Mutating a minibinder against a phosphatidylethanolamine-binding protein

The target was a phosphatidylethanolamine-binding protein from Pseudomonadota.

Target sequence: MPSIIPRITGIAIMAIASTVASAATFHLSSPQTPGGHFLPAQTLSASYGFGCHGGNLSPEFQWSHPPAGTKSFALNIFDKDAPTGMGWIQWQVVNIPGNQLTLPTGFSHQPQNTANGILETRTDYGVAGYAGPCPPSGQLHHYVVTLTALKVAQLPGISAASTPAMVGYMVNANALGKTQLTITAQR

Starting binder sequence: MDRLSDEEREEVEERLEAMRRLTRVFQSAPSGDPSDPEFREEFREAFARARGLAFELFELLGGDPDPGSEADLERLGRAMARAYHALSS

This is the structural model for those sequences.
């Protein structure tokens, strides 16, 4: 029986260095809440009459890597733990320009914001503008911040008077992608 | 409302009146007992109905409510806020 002599060709095992390029994803952050909690300055002010004494200062938000084709953004803040059966909309901002990647601290309630086409719409308090957290004493509430990238430069048929449900409908109808973070408050 | 048919104007007014009734319901919440489960359940249904009425009104008005409808929406929202905070005590 002839034995087959295989010539051992030295197989150089090349370690294929798989460079896992982390695909950059649509990401939202709030530099002022790195611990995941609202600051006292960001909580509801006494002028609302519900026993909170905060500064009502809207947080800074930053985002990156929006989906291709993004023409504008919408941001909302939603208390999912409000004892209403439907949560509570604290803030709604729409028509944020597609080349804008931040909202600065104290953005809300500034008259100059309408000059950029940015629109603050009606909250569940019945008025537009940032309304900071005021959870019941001793309750921890989770506030979901949602940033939606939109395929239109301006939401059709939306005004400052538009209700939270209508804005939510129009945002979802024009969405390219969403990113979220959760911020908590307890008093 | 200038561009609405007579039928559409009637549908708007029906919803505004329903919203005014709900506004009065929410305004009663501070006088209620927040520990009563039936009281709390009544307001959960009221919140859901109020949001539905506001959405229906917005559809009828084409997203541009007249000043009277805006005032009713604001009053409703303020009353809802009072109820929310009363239920939270």

All structures and binding changes here were computed by a predictive model, and none was measured.

Round 1 introduced R51S/E70W, which was predicted to impair binding severely relative to the reference, the best design so far and at this point the starting one. In the binder's second helix, R51 had lain against target M86 and hydrogen-bonded to its backbone. In the third helix, E70 had rested on target A161. Serine probably lacked the reach of arginine, but the variant could not be placed reliably on the target, so its contacts were unknown.

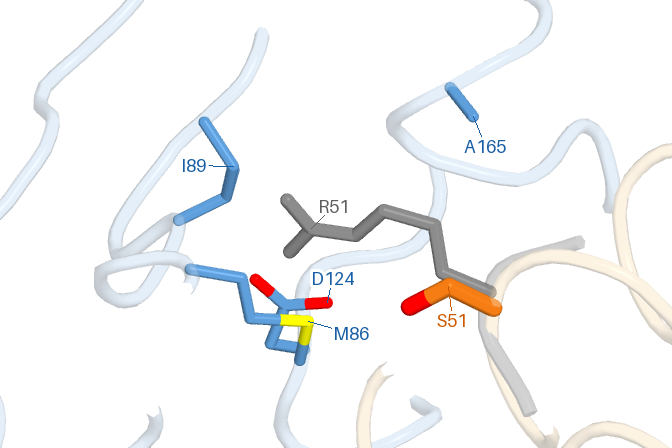
R51S overlaid on the earlier pose near target M86, D124 and A165, with the old side chain gray, the new one orange and target residues blue. In every panel, a dashed line is a polar contact in that particular model; the description keeps to bonds found in a majority of the models.

In round 2, F47M/E59V was predicted to impair binding. Binder F47, in the second helix, had covered target T84, M86 and W88, and methionine kept T84 and W88 but let go of M86. Valine gave up the faint contact of binder E59 with target M166. Although binder R51 gained a hydrogen bond to the backbone of target G87, a broad ring may have suited this patch better than a flexible chain.

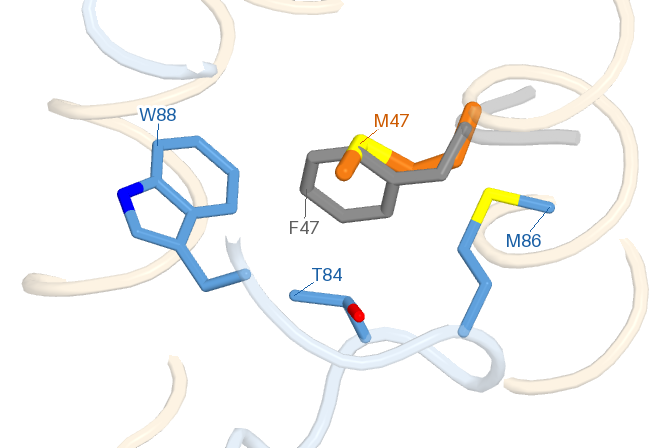
F47M with target T84, M86 and W88.

A large predicted loss of binding followed P65R/L73Q in round 3. Binder P65, in the loop between the second and third helices, had sat on target A161, while L73, in the third helix, had leaned on target R122 and T163. No dependable bound structure emerged. Both mutations replaced a nonpolar contact with a polar side chain, and either could have been responsible.

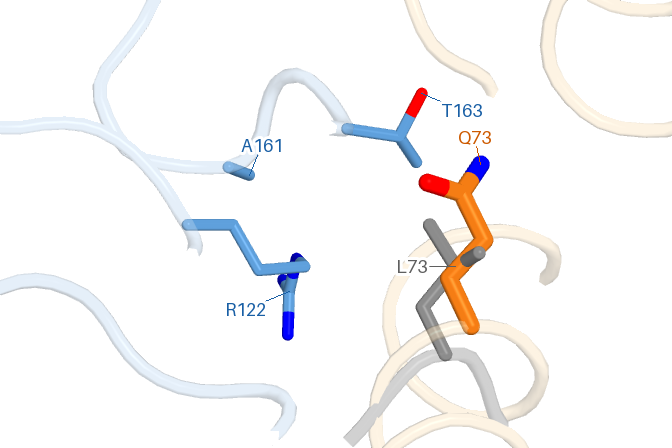
L73Q with target R122, A161 and T163.

Round 4 brought A54E/R78K, which was predicted to improve binding and became the reference. Glutamate at binder position 54, in the second helix, kept alanine's contact with target T163 but placed a negative charge near target D124, ordinarily an unfavorable arrangement. At binder position 78, lysine only grazed target Y125, as arginine had. These contacts did not explain the gain.

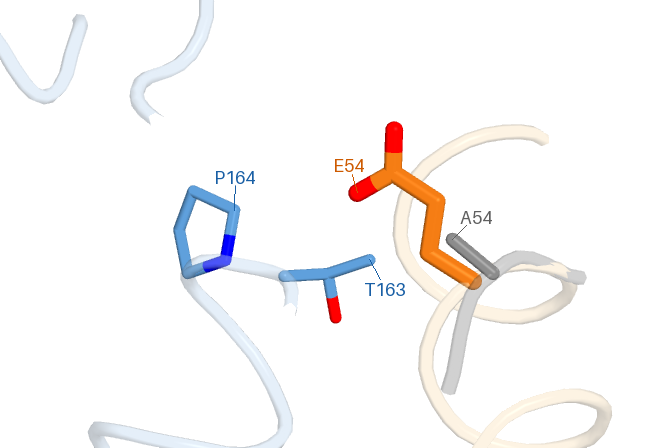
A54E with target T163 and P164.

With R44K/E54R, round 5 was predicted to impair binding sharply. Binder K44 settled onto target T84 and G85, which arginine had only brushed, and R54 turned the like-charge pairing with target D124 into a salt bridge. Elsewhere, however, binder F55 lost target Y169 and binder L73 lost target T163. An attractive new charge pair may have come at the expense of the surrounding fit.

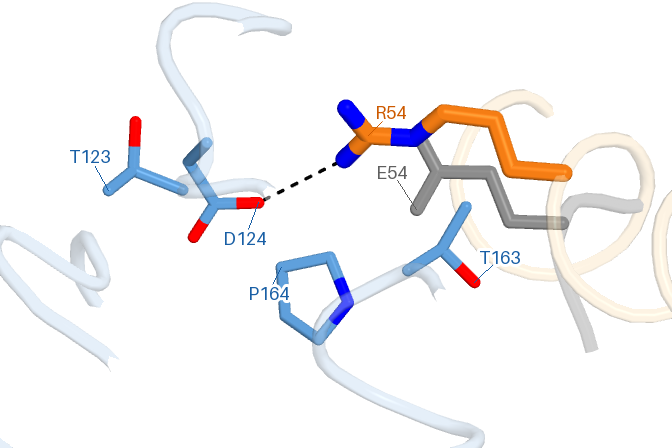
E54R with target D124, T163 and P164.

E54K/L73G, in round 6, was predicted to impair binding greatly. The model gave no trustworthy placement for this variant. Lysine put a positive charge where binder E54 had met target T163 near D124, and glycine removed the side chain that had rested on target R122 and T163. Glycine also tends to destabilize helices, so the binder's own shape may have suffered.

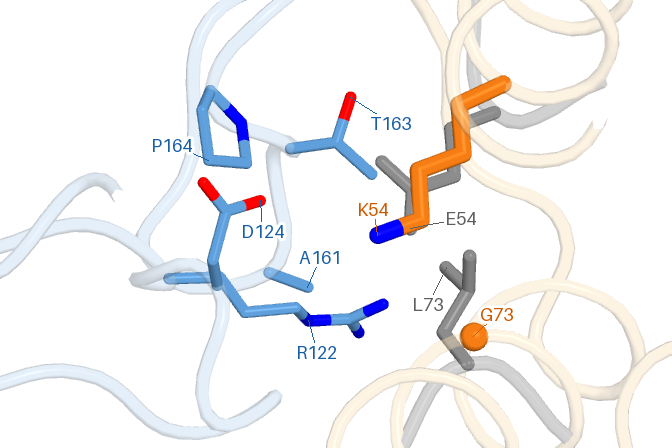
E54K and L73G with target R122, D124 and T163.

The mutations of round 7, L73D/G77F, were predicted to impair binding heavily. Aspartate might have paired with target R122, but it offered little of leucine's nonpolar surface. Binder G77, a turn further along the third helix, had skimmed target D124, Y125 and G126, where a phenyl ring may have found no room. Without a reliable complex, both explanations remained inferences.

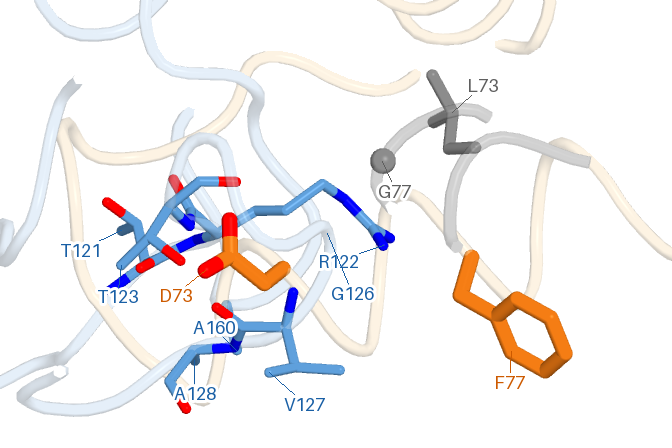
L73D and G77F overlaid on the earlier pose near target R122, G126 and V127.

For R51M/M80F in round 8, the prediction was a steep fall in binding. In the reference, binder R51 lay along target M86 and A165 and formed a salt bridge with D124, which uncharged methionine could not reproduce. Phenylalanine put a rigid ring where binder M80, in the third helix, had fitted against target W88. The variant's position on the target was too uncertain to show which mattered.

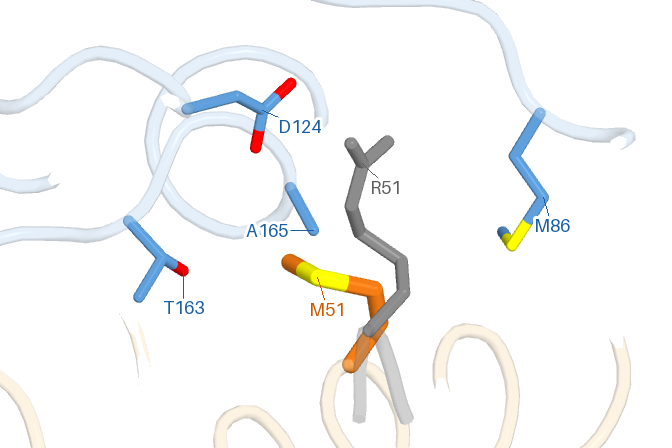
R51M with target M86, D124 and A165.

Round 9 tested E54L/L73V and was predicted to impair binding substantially. Leucine removed the binder's negative charge near target D124, while valine shortened the side chain facing target R122 and T163. No credible bound arrangement was found. Valine is as nonpolar as leucine, so if position 73 contributed to the loss, size or shape probably mattered as well as hydrophobicity.

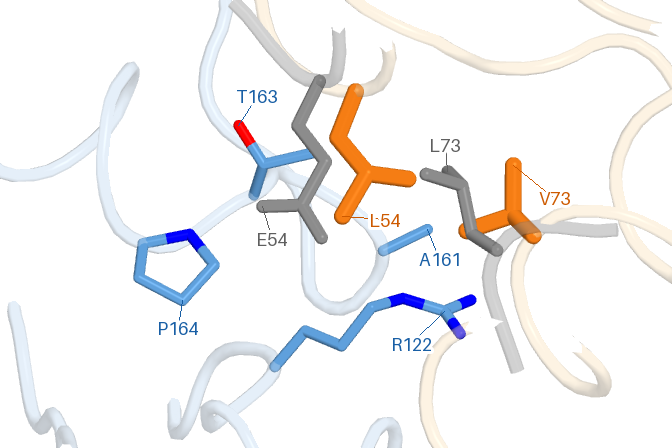
E54L and L73V with target R122, T163 and P164.

Binding was predicted to weaken with F55V/E70M in round 10. Valine, in the binder's second helix, still touched target A165 and Y169, and methionine still touched target A161. Binder F58 gained target I158 and binder E59 hydrogen-bonded to target Y169, but binder P65 and L73 lost target A161 and T163, respectively. This suggested that the binder had shifted to a poorer fit.

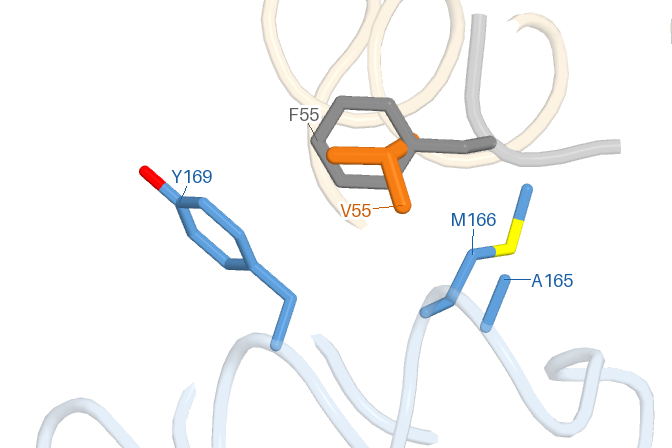
F55V with target A165, M166 and Y169.

In round 11, E54Y/G63D was predicted to impair binding drastically. Tyrosine brought a large ring to the binder position beside target T163. Aspartate added bulk and charge at loop residue G63, which had passed lightly over target G157, S159 and S162. Crowding at either site was plausible, though the model could not settle on a complex.

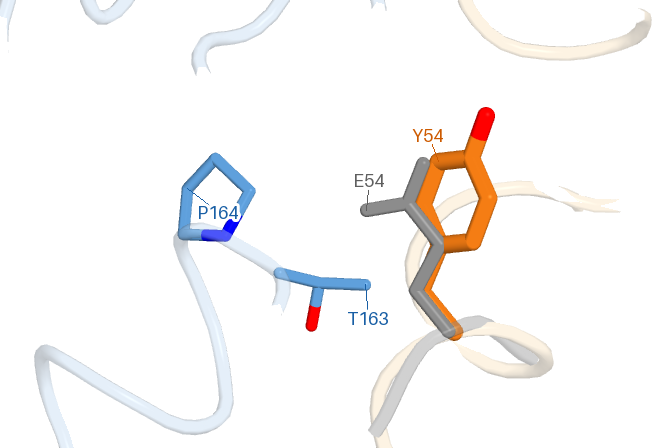
E54Y overlaid on the earlier pose near target T163 and P164.

E54S/E74D was predicted to impair binding in round 12. Binder S54 kept its contact with target T163 and added a hydrogen bond to it. In the third helix, D74 traded glutamate's contact with target V127 for a salt bridge to target R122. Meanwhile, binder R51 lost its salt bridge with target D124, which may have outweighed the new polar interactions.

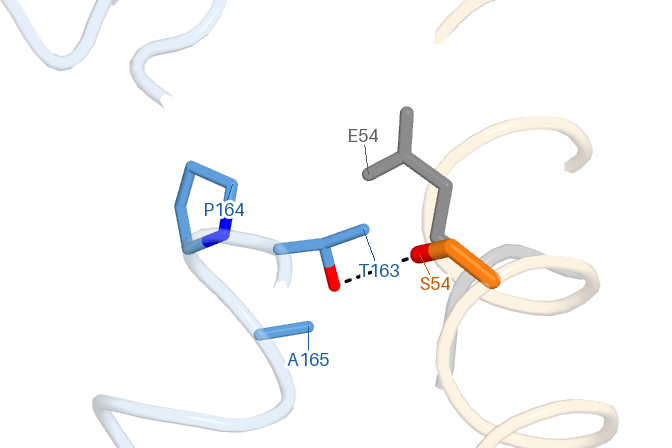
E54S with target T163, P164 and A165.

Round 13 paired F58Y/G77T, and predicted binding dropped sharply. In the second helix, tyrosine left phenylalanine's partner, target M166, to lie on A161, S162 and T163 and hydrogen-bond to S159 and S162. Threonine pressed against target Y125 and G126. Binder F47, R51 and F55 lost target M86, A165 and Y169, respectively, as though the added bulk had pried the second helix out of place.

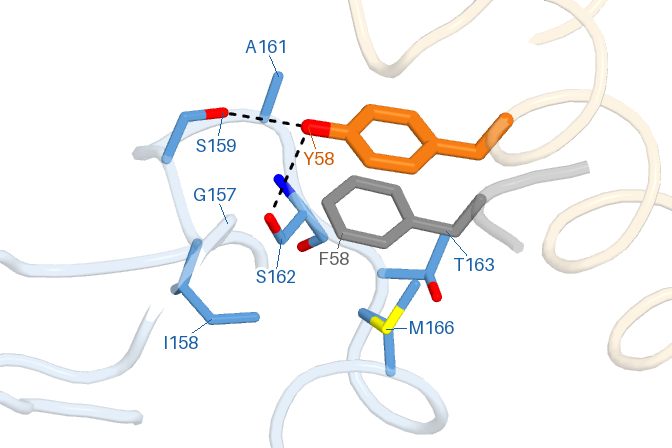
F58Y with target S159, S162, T163 and M166.

In round 14, E70D/S88G was predicted to improve binding, and both mutations were carried forward. The shorter acid at binder position 70 exchanged a contact with target A161 for a salt bridge with R122. Near the binder's C-terminus, glycine loosened serine's contact with target P136. Binder D64 also gained a hydrogen bond to target S162. The salt bridge was a plausible source of the gain, although it was not tested alone.

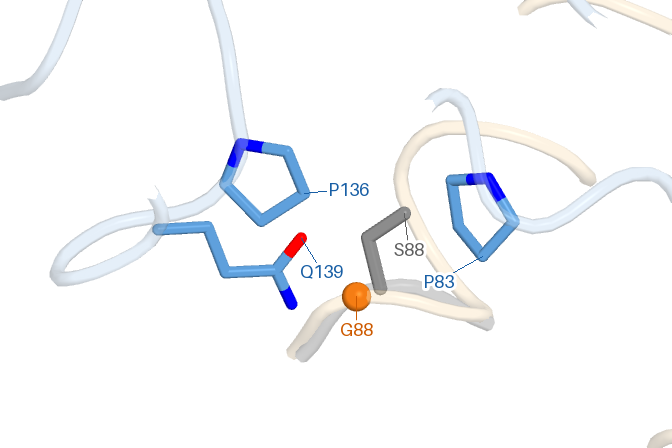
S88G with target P83, P136 and Q139.

L73W/E74Q, in round 15, was predicted to leave binding about the same, and the reference stayed. Tryptophan kept leucine's contacts with target R122 and T163, and glutamine kept glutamate's with target V127. Binder E54 gained hydrogen bonds to target T163 and the A165 backbone, while binder R44, R51 and F55 lost target G85, A165 and Y169, respectively. Position 73 apparently had room for a larger nonpolar side chain.

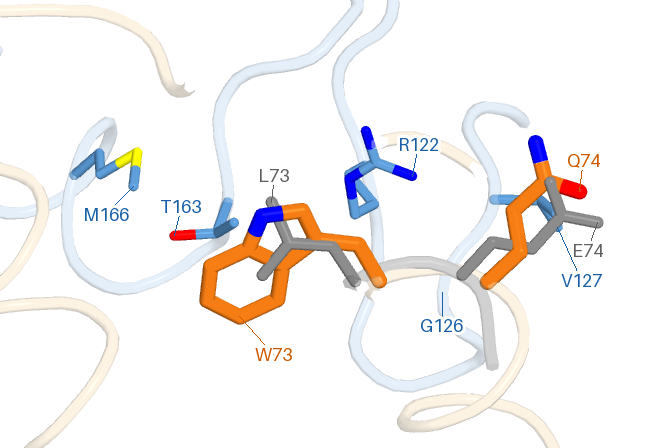
L73W and E74Q with target R122, V127 and T163.

Round 16 made F58D/E74T, which was predicted to improve binding and became the new reference. Binder F58 had by then been lying on target M166, Y169 and M170. Aspartate kept M166 and hydrogen-bonded to both the side chain and backbone of target T163. Binder T74 left target V127 and hydrogen-bonded to R122 and the G126 backbone. Binder F55 gained target A165 and M166, and the backbone of binder G63 bonded to target S159 as D64 lost its bonds to S159 and S162. Short polar side chains seemed well matched to these target loops.

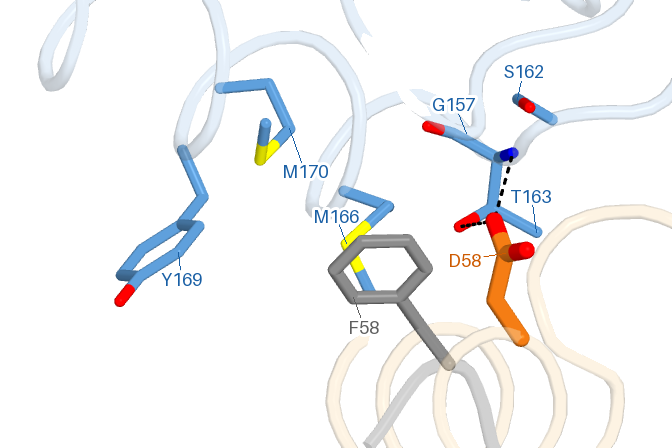
F58D with target T163, M166, Y169 and M170.

D58Y/Y84V, in round 17, was predicted to impair binding severely. Binder Y58 still touched target M166 but gave up aspartate's hydrogen bonds to T163, bonding instead to the G157 backbone. In the third helix, binder Y84 had hydrogen-bonded to target D79 and nestled among A82, P83, T84 and W88, whereas valine reached only P83 and W88. Binder R51 and F55 also lost target A165, and F55 lost Y169. Either mutation could have dominated.

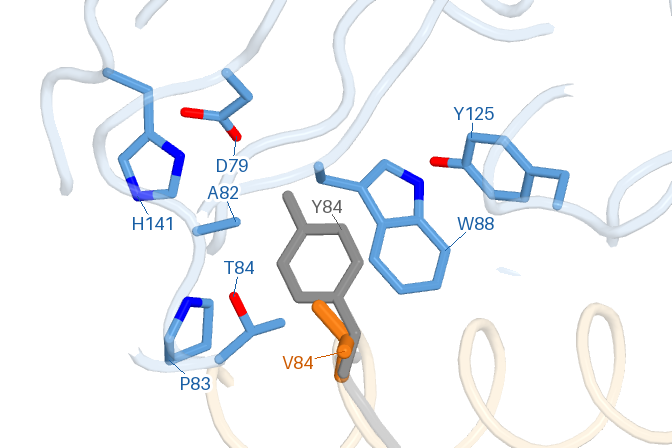
Y84V with target D79, A82, P83, T84 and W88.

Little change in binding was predicted for E59K/M80R in round 18, so neither mutation was kept. Binder K59 touched target M166 as glutamate had. Binder R80 preserved methionine's contact with target W88 and added a salt bridge and a backbone hydrogen bond to target D124. Binder K78 gained a backbone hydrogen bond with target Y125, but T74 lost its bond to target G126. The gains and losses may have offset one another.

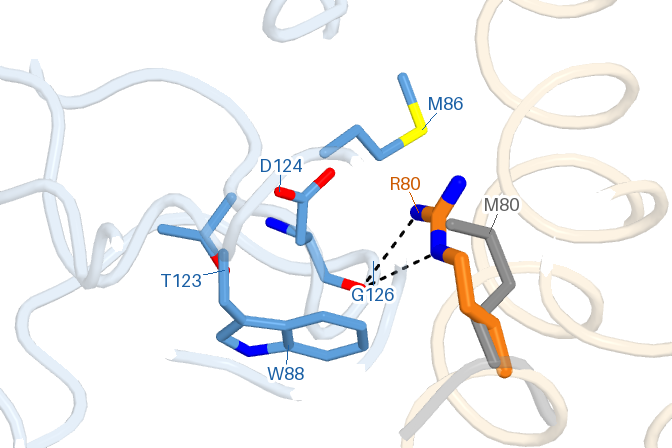
M80R with target M86, W88 and D124.

The best design overall was that of round 16, carrying A54E/F58D/E70D/E74T/R78K/S88G, and it was predicted to bind far better than the start.

Final binder sequence: MDRLSDEEREEVEERLEAMRRLTRVFQSAPSGDPSDPEFREEFREAFARARGLEFELDELLGGDPDPGSDADLTRLGKAMARAYHALGS

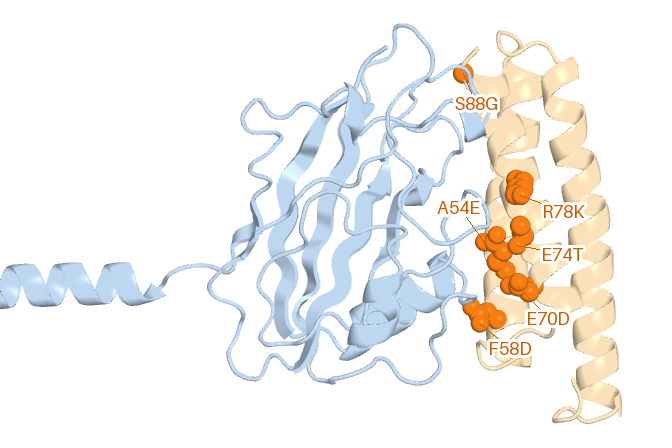
The final complex, with the target pale blue, the binder pale orange and side chains differing from the start as orange spheres.

Because mutations came in pairs, the preferences at single positions are inferences. The predictions favor keeping aromatic side chains at binder F47, over target T84, M86 and W88, and at F55, against target A165, M166 and Y169. They favor tyrosine at 84, which reaches target D79, and a sizeable nonpolar residue at 73, either leucine or tryptophan. Binder 80 can meet target W88 with a long flexible chain, methionine or arginine. Binder A81, R82 and H85 line target F50 but were never varied.

Among polar positions, the predictions favor arginine at binder 51 facing target D124, aspartate at 58 bonding to target T163, and aspartate at 70 with threonine at 74 engaging target R122. Glutamate at 54 belonged to the best designs despite its closeness to target D124.

The predictions argue against bulky or positive replacements at binder 54, tyrosine at 58, small or polar residues at 73, and added bulk at G77. Above all, they favor polar contacts that leave the surrounding fit intact, since new salt bridges and hydrogen bonds also appeared in variants predicted to bind less well.